Editing a minibinder against a Hyphomonas lipoprotein

The target is a putative lipoprotein from Hyphomonas, or possibly one domain of it.

Target sequence: MNALKLSLATLGLSLLVAGCGGGDARESDAPGAQPATAQGTPKVPEPEAKREWGDCDLFTREELTDAFGGHLTFGDLSGYRGRGSSCTVTVQGYEGEFILQAESRKAFENRRETYKEYVRQGSAKMEDVGVGVEGYVINNAQVIAIDAEGRAINVALQLFVFGDDLPMSPEQVSIGVQTIAQKALDRL

Starting binder: MTELERRVVKLAMKLHGLSLEDIVSVREKRYEGKRYFRVRTVDREAYFFVYENGRLREVFNPSLGDPQ

This is the structural model for those sequences.
């Protein structure tokens, strides 16, 4: 499905969708402007209260630490449920997060086709891996995978760092995300 | 939000089929004379961009040296 369906997944920001502006003190030149969408950033749906279940129930901080060889220090697990679900974990000393999402077959297929197109364009690297019945590592830092029951997972280390600022090789990161993806997929 | 951040958001929306309400935050870091941006969405995904020589382009994993 096209971008129009993605934009229709929005909640509470239709004031600025398709050029509609929203928010207080905002301008109305583009109804999609962000004046009321919180302080220069778009407004996000309210997160659900943190619980020990959902996507955050699929792994532990200890498992995450071990998967990355003890090279990273992870914060508390933070669950979110809005248009989809996710578990995010901050990484001490870095801007960004580890993210894990349980997803539908359709979401997996959409990601797979999108990343295959990026590979064809020369803008991404994608490798088959033995996670689930069909699994891929993308750019050494993300895994998408699906099991025989059609349950899928998206796992990524999304840190805003450069060069040697991360104390791990791309291979170590790849192994870490694959390890967590398999553990989480087994627990869906 | 700065004018360059607005350009980054517009590019992210175009490339990934997003609406403005899908955007949670835009963060900038400078590295080796270039300006990099991280756009985060309501689904917690992040997209990365570099501004260099008056041009914006997407990069896919700056943390692991896998730019475009």
């Amino acid at each position: 499905m096209n971008a129009l369906k993605l934009s229709l997944a929005t909640l509470g920001l239709s004031l600025l969708v398709a050029g509609c502006g929203g928010g207080d003190a905002r301008e109305s030149d583009a109804p999609g402007a962000q004046p009321a969408t919180a302080q220069g950033t778009p407004k996000v749906p309210e997160p659900e209260a943190k619980r020990e279940w959902g996507d955050c129930d699929l792994f532990t901080r200890e498992e995450l630490t071990d998967a990355f060889g003890g090279h990273l220090t992870f914060g508390d697990l933070s669950g979110y449920r809005g248009r989809g679900s996710s578990c995010t974990v901050t990484v001490q000393g870095y801007e960004g997060e580890f993210i894990l999402q349980a997803e539908s077959r359709k979401a997996f297929e959409n990601r797979r086709e999108t990343y295959k197109e990026y590979v064809r364009q020369g803008s991404a690297k994608m490798e088959d891996v033995g996670v689930g019945v069909e699994g891929y590592v993308i750019n050494n830092a993300q895994v998408i995978a699906i099991d025989a029951e059609g349950r899928a997972i998206n796992v990524a280390l999304q840190l805003f760092v450069f060069g040697d600022d991360l104390p791990m090789s791309p291979e170590q990161v790849s192994i870490g995300v694959q390890t967590i993806a398999q553990k989480a997929l087994d627990r869906l | 939000m700065t004018e360059l951040e607005r350009r980054v958001v517009k590019l992210a929306m175009k490339l990934h089929g997003l609406s403005l309400e899908d955007i949670v935050s835009v963060r900038e870091k400078r590295y080796e004379g270039k300006r990099y941006f991280r756009v985060r969405t309501v689904d917690r995904e992040a997209y990365f961009f570099v501004y260099e020589n008056g041009r914006l382009r997407e990069v896919f994993n700056p943390s692991l040296g896998d730019p475009q």

Every structure here, and every verdict on binding, is computed rather than measured.

The first mutant is V24Y, at a binder strand position with no lasting hold on the target. It ranks lower than the start. The tyrosine only grazes the target's Gly21 and the binder moves, so the added bulk seems to buy nothing.

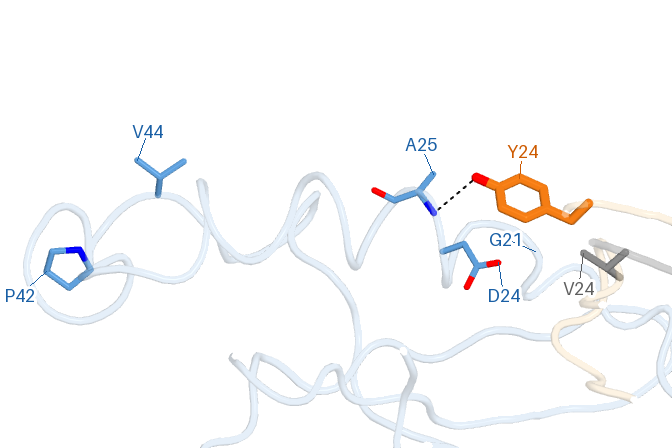
V24Y near the target's Gly21, with the old side chain gray, the new one orange and target residues blue. Only one of the repeated predictions is pictured each time, with dashes for its possible hydrogen bonds; some don't hold up in repeat predictions, and the text doesn't count them.

Next come H16L, S63I and D66L. The binder's helical His16 hydrogen-bonds to the target's Tyr118, while in a loop Ser63 pairs backbones with target Val161 and Asp66 skims target Lys125 and Asn139. The set is predicted to be harmless, and the start stays the running best. Ile63 and Leu66 find nonpolar partners, including the target's Leu166 and Pro170, perhaps offsetting the lost hydrogen bonds.

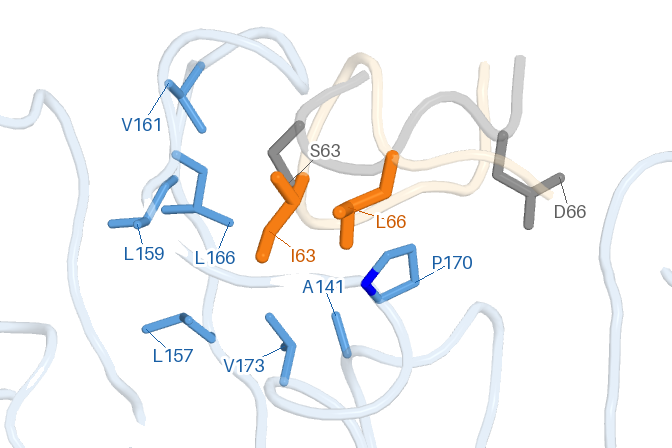
S63I and D66L with the target's Ala141, Leu157, Leu166 and Pro170.

N53R, E58F and S63A alter the binder's uninvolved Asn53, its Glu58 at the fringe of target Tyr118, and Ser63 again. This mutant ranks higher and becomes the running best. Arg53 stays uninvolved and Ala63 keeps the backbone bond, while Phe58 rests against the tyrosine. That aromatic pairing may help, though it is not tested alone.

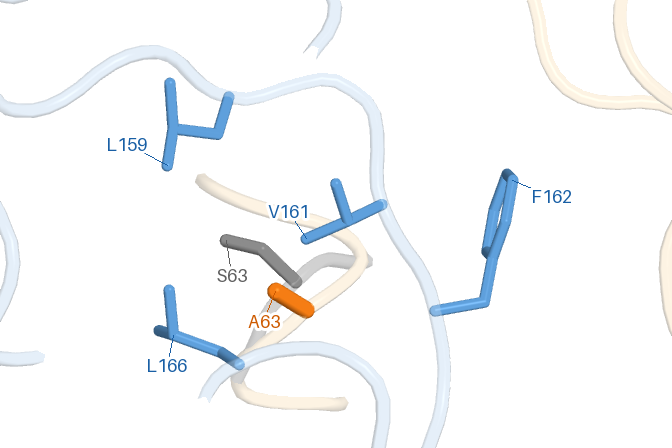
S63A beside the target's Val161.

R40M, E45W and F60V replace the binder's strand residues Arg40 and Glu45, salt-bridged to target Glu97 and Arg111 respectively, and its loop residue Phe60, which lies against target Tyr115, Tyr118 and Ile138. Together they are expected to enhance affinity, and all are carried forward. Met40 makes no contact, but Trp45 spreads across the target's Ile99, Asn154, Ala156 and Gln158. Val60 keeps those tyrosine and isoleucine contacts and adds backbone hydrogen bonds to target Ser123 and Asn139. Buried surface and backbone bonding plausibly outweigh the lost salt bridges.

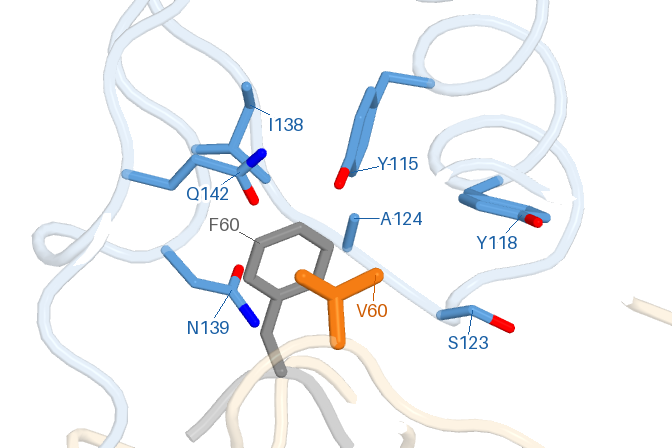
F60V among the target's Tyr115, Tyr118, Ser123 and Asn139.

W45L, N61D and Q68A change that tryptophan and the binder's Asn61 and Gln68, which hydrogen-bond to the target backbone at Leu157 and Gln121. The mutant ranks far lower. Leu45 reaches only target Ile99, and the other new residues disengage. Leucine is probably too small for the patch, though the lost bonds may share the blame.

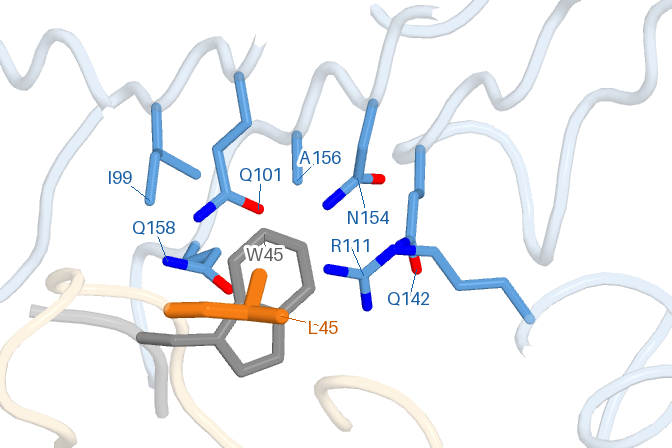
W45L with the target's Ile99, Asn154, Ala156 and Gln158.

A46Q edits a binder strand residue whose backbone bonds to target Gln158. Predicted binding is about unchanged, and the edit is not kept. Glutamine retains that bond and adds another, but contacts slip elsewhere, possibly cancelling the gain.

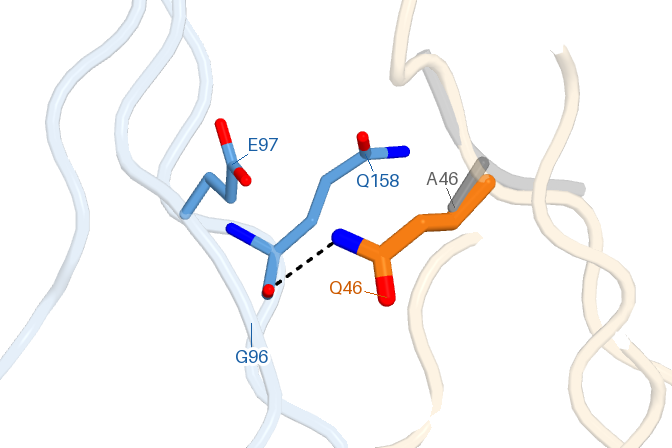
A46Q next to the target's Gln158.

Y31E, R38L and V60A touch the binder's Tyr31, on target Phe162 and Gly163, its Arg38, on target Phe160, and Val60. They are predicted to diminish binding sharply. Glu31 and Leu38 still meet their phenylalanines, but Ala60 retains only target Asn139. Leaving the target's tyrosines and putting a charge beside an aromatic ring could both be costly.

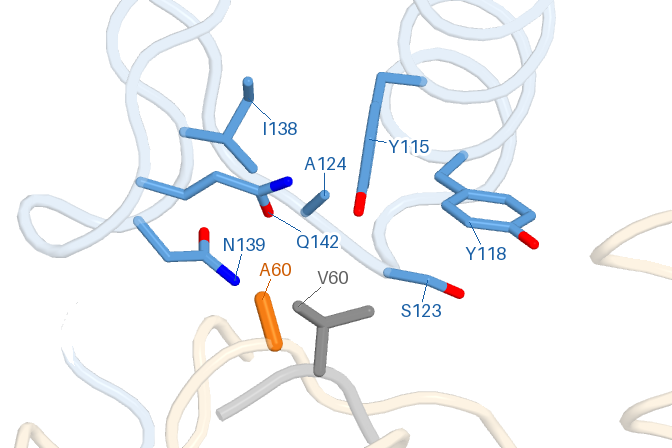
V60A with the target's Tyr115, Tyr118 and Asn139.

Y36L, R38Q and V60N revisit binder positions 38 and 60 and add Tyr36, which leans on target Phe160 and Phe162. The mutant ranks about level, leaving the running best in place. Leu36 and Gln38 preserve the phenylalanine contacts. Asn60 leaves the tyrosines but hydrogen-bonds to target Asn139 and Gln142, so polar contacts may be able to compensate here.

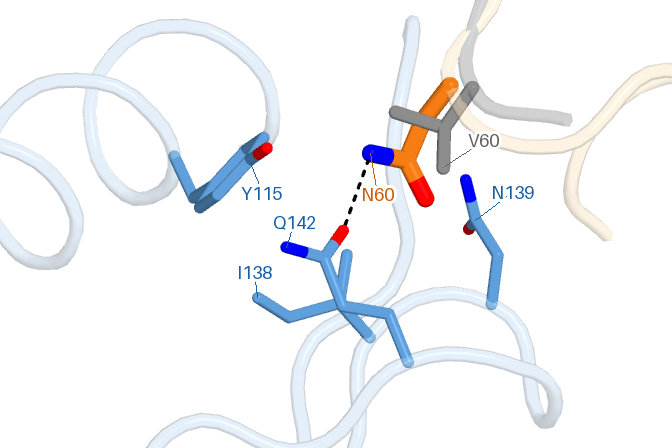
V60N near the target's Asn139 and Gln142, with the old binder laid onto the new pose.

Y31H, A46F and F48Y alter the binder's Tyr31, Ala46 and Phe48, the last lying on target Gln158 and Phe160. By the model, this mutant is less likely to bind. Phe46 adds target Gly96, but His31 loses Gly163 and Tyr48 loses Gln158. The new contact apparently cannot repay the disturbance nearby.

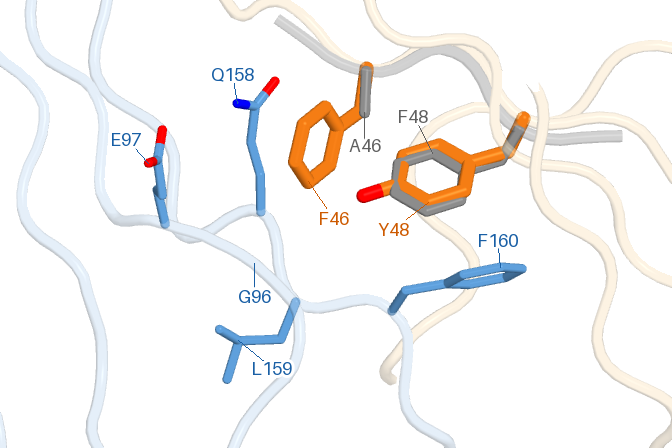
F48Y and A46F with the target's Gly96, Gln158 and Phe160.

R27P, E28I and Y36F act on the binder's Arg27, which salt-bridges to target Glu95 and touches Phe160, its peripheral Glu28, and Tyr36. The result ranks much lower. Phe36 keeps both aromatic partners and Ile28 has none. Pro27 is the likeliest cause, since it forfeits the salt bridge and lacks the backbone NH used in strand pairing.

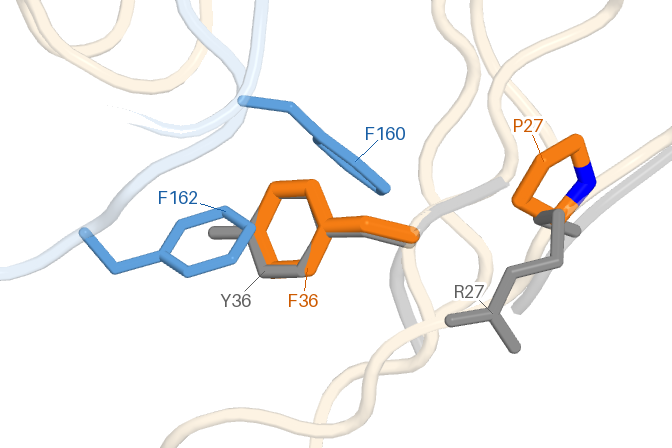
Y36F and R27P by the target's Phe160 and Phe162, with the old binder laid onto the new pose.

Y31D changes only the binder tyrosine that covers target Phe162 and Gly163. It is predicted to be harmful. Aspartate still reaches Phe162, but a short, charged side chain is probably a poor substitute for a ring on this nonpolar surface.

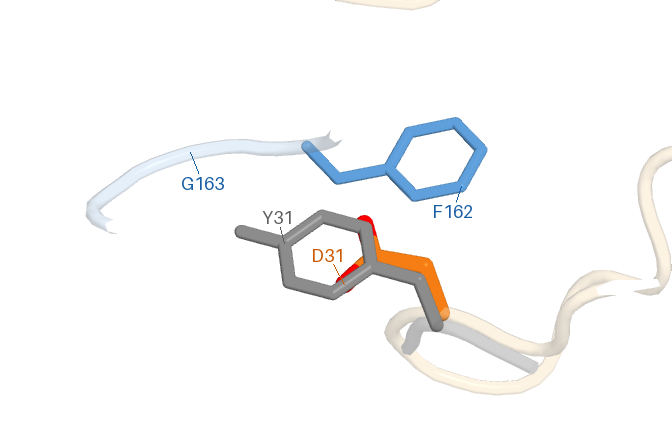
Y31D with the target's Phe162 and Gly163.

L18I, Y31L and A46P combine the binder's Leu18, a loop residue brushing target Gln39 and Arg83, with Tyr31 and Ala46. They are expected to reduce affinity. Ile18 disengages, Leu31 keeps only target Phe162, and Pro46 loses the backbone bond to target Gln158. Proline's missing NH and leucine's shorter reach may both matter.

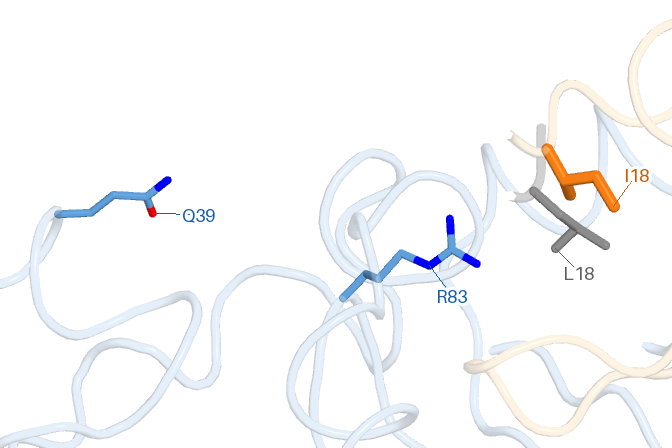
L18I near the target's Gln39 and Arg83.

E28R, V60A and A63G involve the binder's Glu28, at the edge of target Phe160, its Val60, and Ala63, now against target Leu159. This mutant ranks lower. Arg28 remains marginal, Ala60 again holds only target Asn139, and Gly63 loses the leucine. Trimming both loop side chains likely loosens the fit.

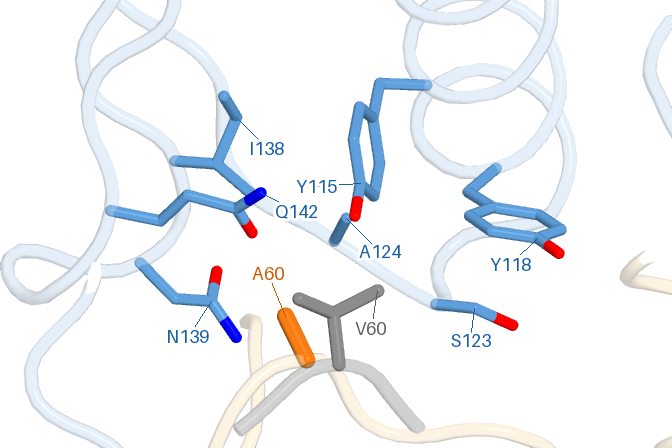
V60A with the target's Tyr115, Tyr118, Ala124 and Ile138.

W45E, F58E and V60P replace the binder's Trp45 on the target's sheet, along with Phe58 and Val60, which both contact target Tyr118 and Ser123. The model finds binding far less likely. Glu45 regains target Arg111 but sits near the like-charged Glu103. Glu58 hydrogen-bonds to Tyr118, yet it and Pro60 lose their backbone bonds. Polar gains seem unable to cover these losses and that of the tryptophan's broad face.

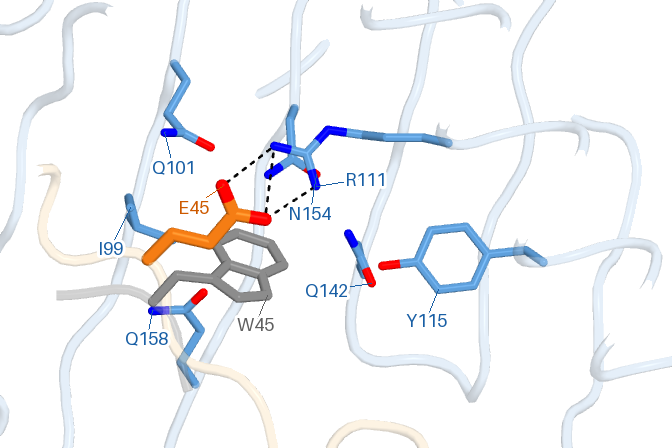
W45E with the target's Ile99, Arg111, Asn154 and Gln158.

G17M, R38D and F58M edit the binder's noncontacting Gly17, its Arg38 on target Phe160, and Phe58. They are predicted to be very harmful. Met17 just brushes target Asn110, Asp38 leaves Phe160, and Met58 touches target Tyr115 and Tyr118 but drops the Ser123 bond. Aspartate may be too short, and unwelcome near the target's acidic Glu95 and Glu97.

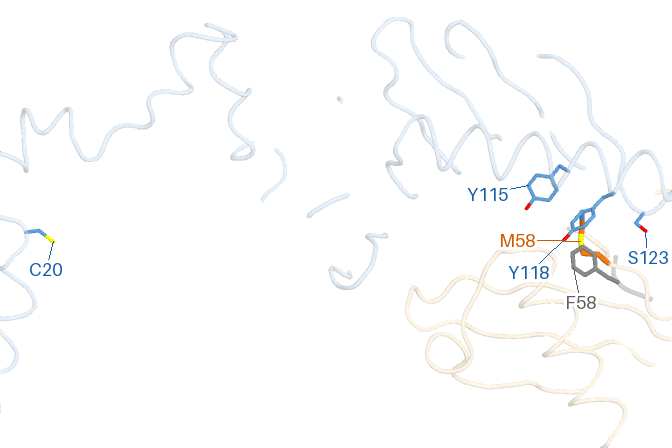
F58M with the target's Tyr115, Tyr118 and Ser123.

L64F enlarges a binder loop residue nestled among the target's Asn140, Ala141, Leu166, Pro170 and Val173. It is predicted to boost binding and becomes the running best. The ring also reaches target Leu159, Pro167 and Met168, and the backbone bonds to Asn140. Phenylalanine probably fills this hydrophobic pocket more completely.

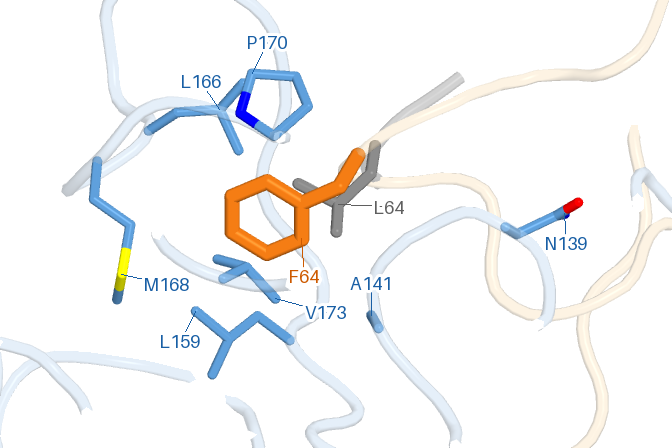
L64F among the target's Leu159, Leu166, Met168, Pro170 and Val173.

P62V swaps a proline in the same binder loop, resting on target Phe162. It ranks far lower. Valine keeps Phe162 and even adds Phe160, so its own contacts do not explain the drop. Proline's rigidity may be what shapes the loop.

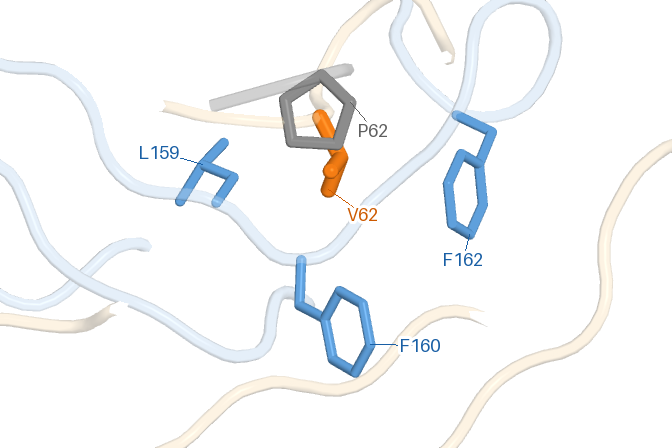
P62V with the target's Phe160 and Phe162.

The best design overall is the L64F mutant, which also carries R40M, E45W, N53R, E58F, F60V and S63A. It ranks far higher than the start, and its interface is predicted with confidence.

Final binder: MTELERRVVKLAMKLHGLSLEDIVSVREKRYEGKRYFRVMTVDRWAYFFVYERGRLRFVVNPAFGDPQ

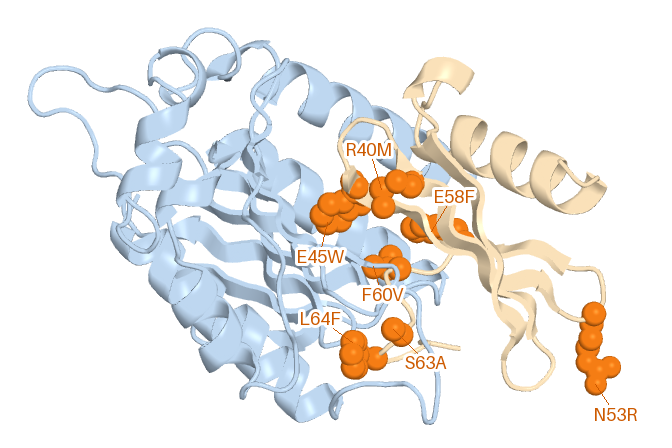
The final complex, with the target pale blue, the binder pale orange and side chains that differ from the start as orange spheres.

For this target, the predictions favor broad nonpolar contact supported by backbone hydrogen bonds. The clearest evidence, from single edits, supports the binder's Phe64 in the pocket around target Leu166 and Pro170, and its Tyr31 and Pro62 against target Phe162. Grouped edits suggest Trp45 over target Ile99 and Ala156, Phe58 against target Tyr118, and valine at binder position 60, where asparagine may also serve. The binder's Tyr36, Arg38 and Phe48 surround target Phe160, while its Arg27, Lys29 and Arg44 complement target Glu95 and Glu97.

The predictions disfavor tyrosine at binder position 24 and, mostly on grouped evidence, acids at 31, 38 and 45, smaller side chains at 45, alanine at 60, and proline at 27, 46 or 60, where it removes a salt bridge or backbone bond.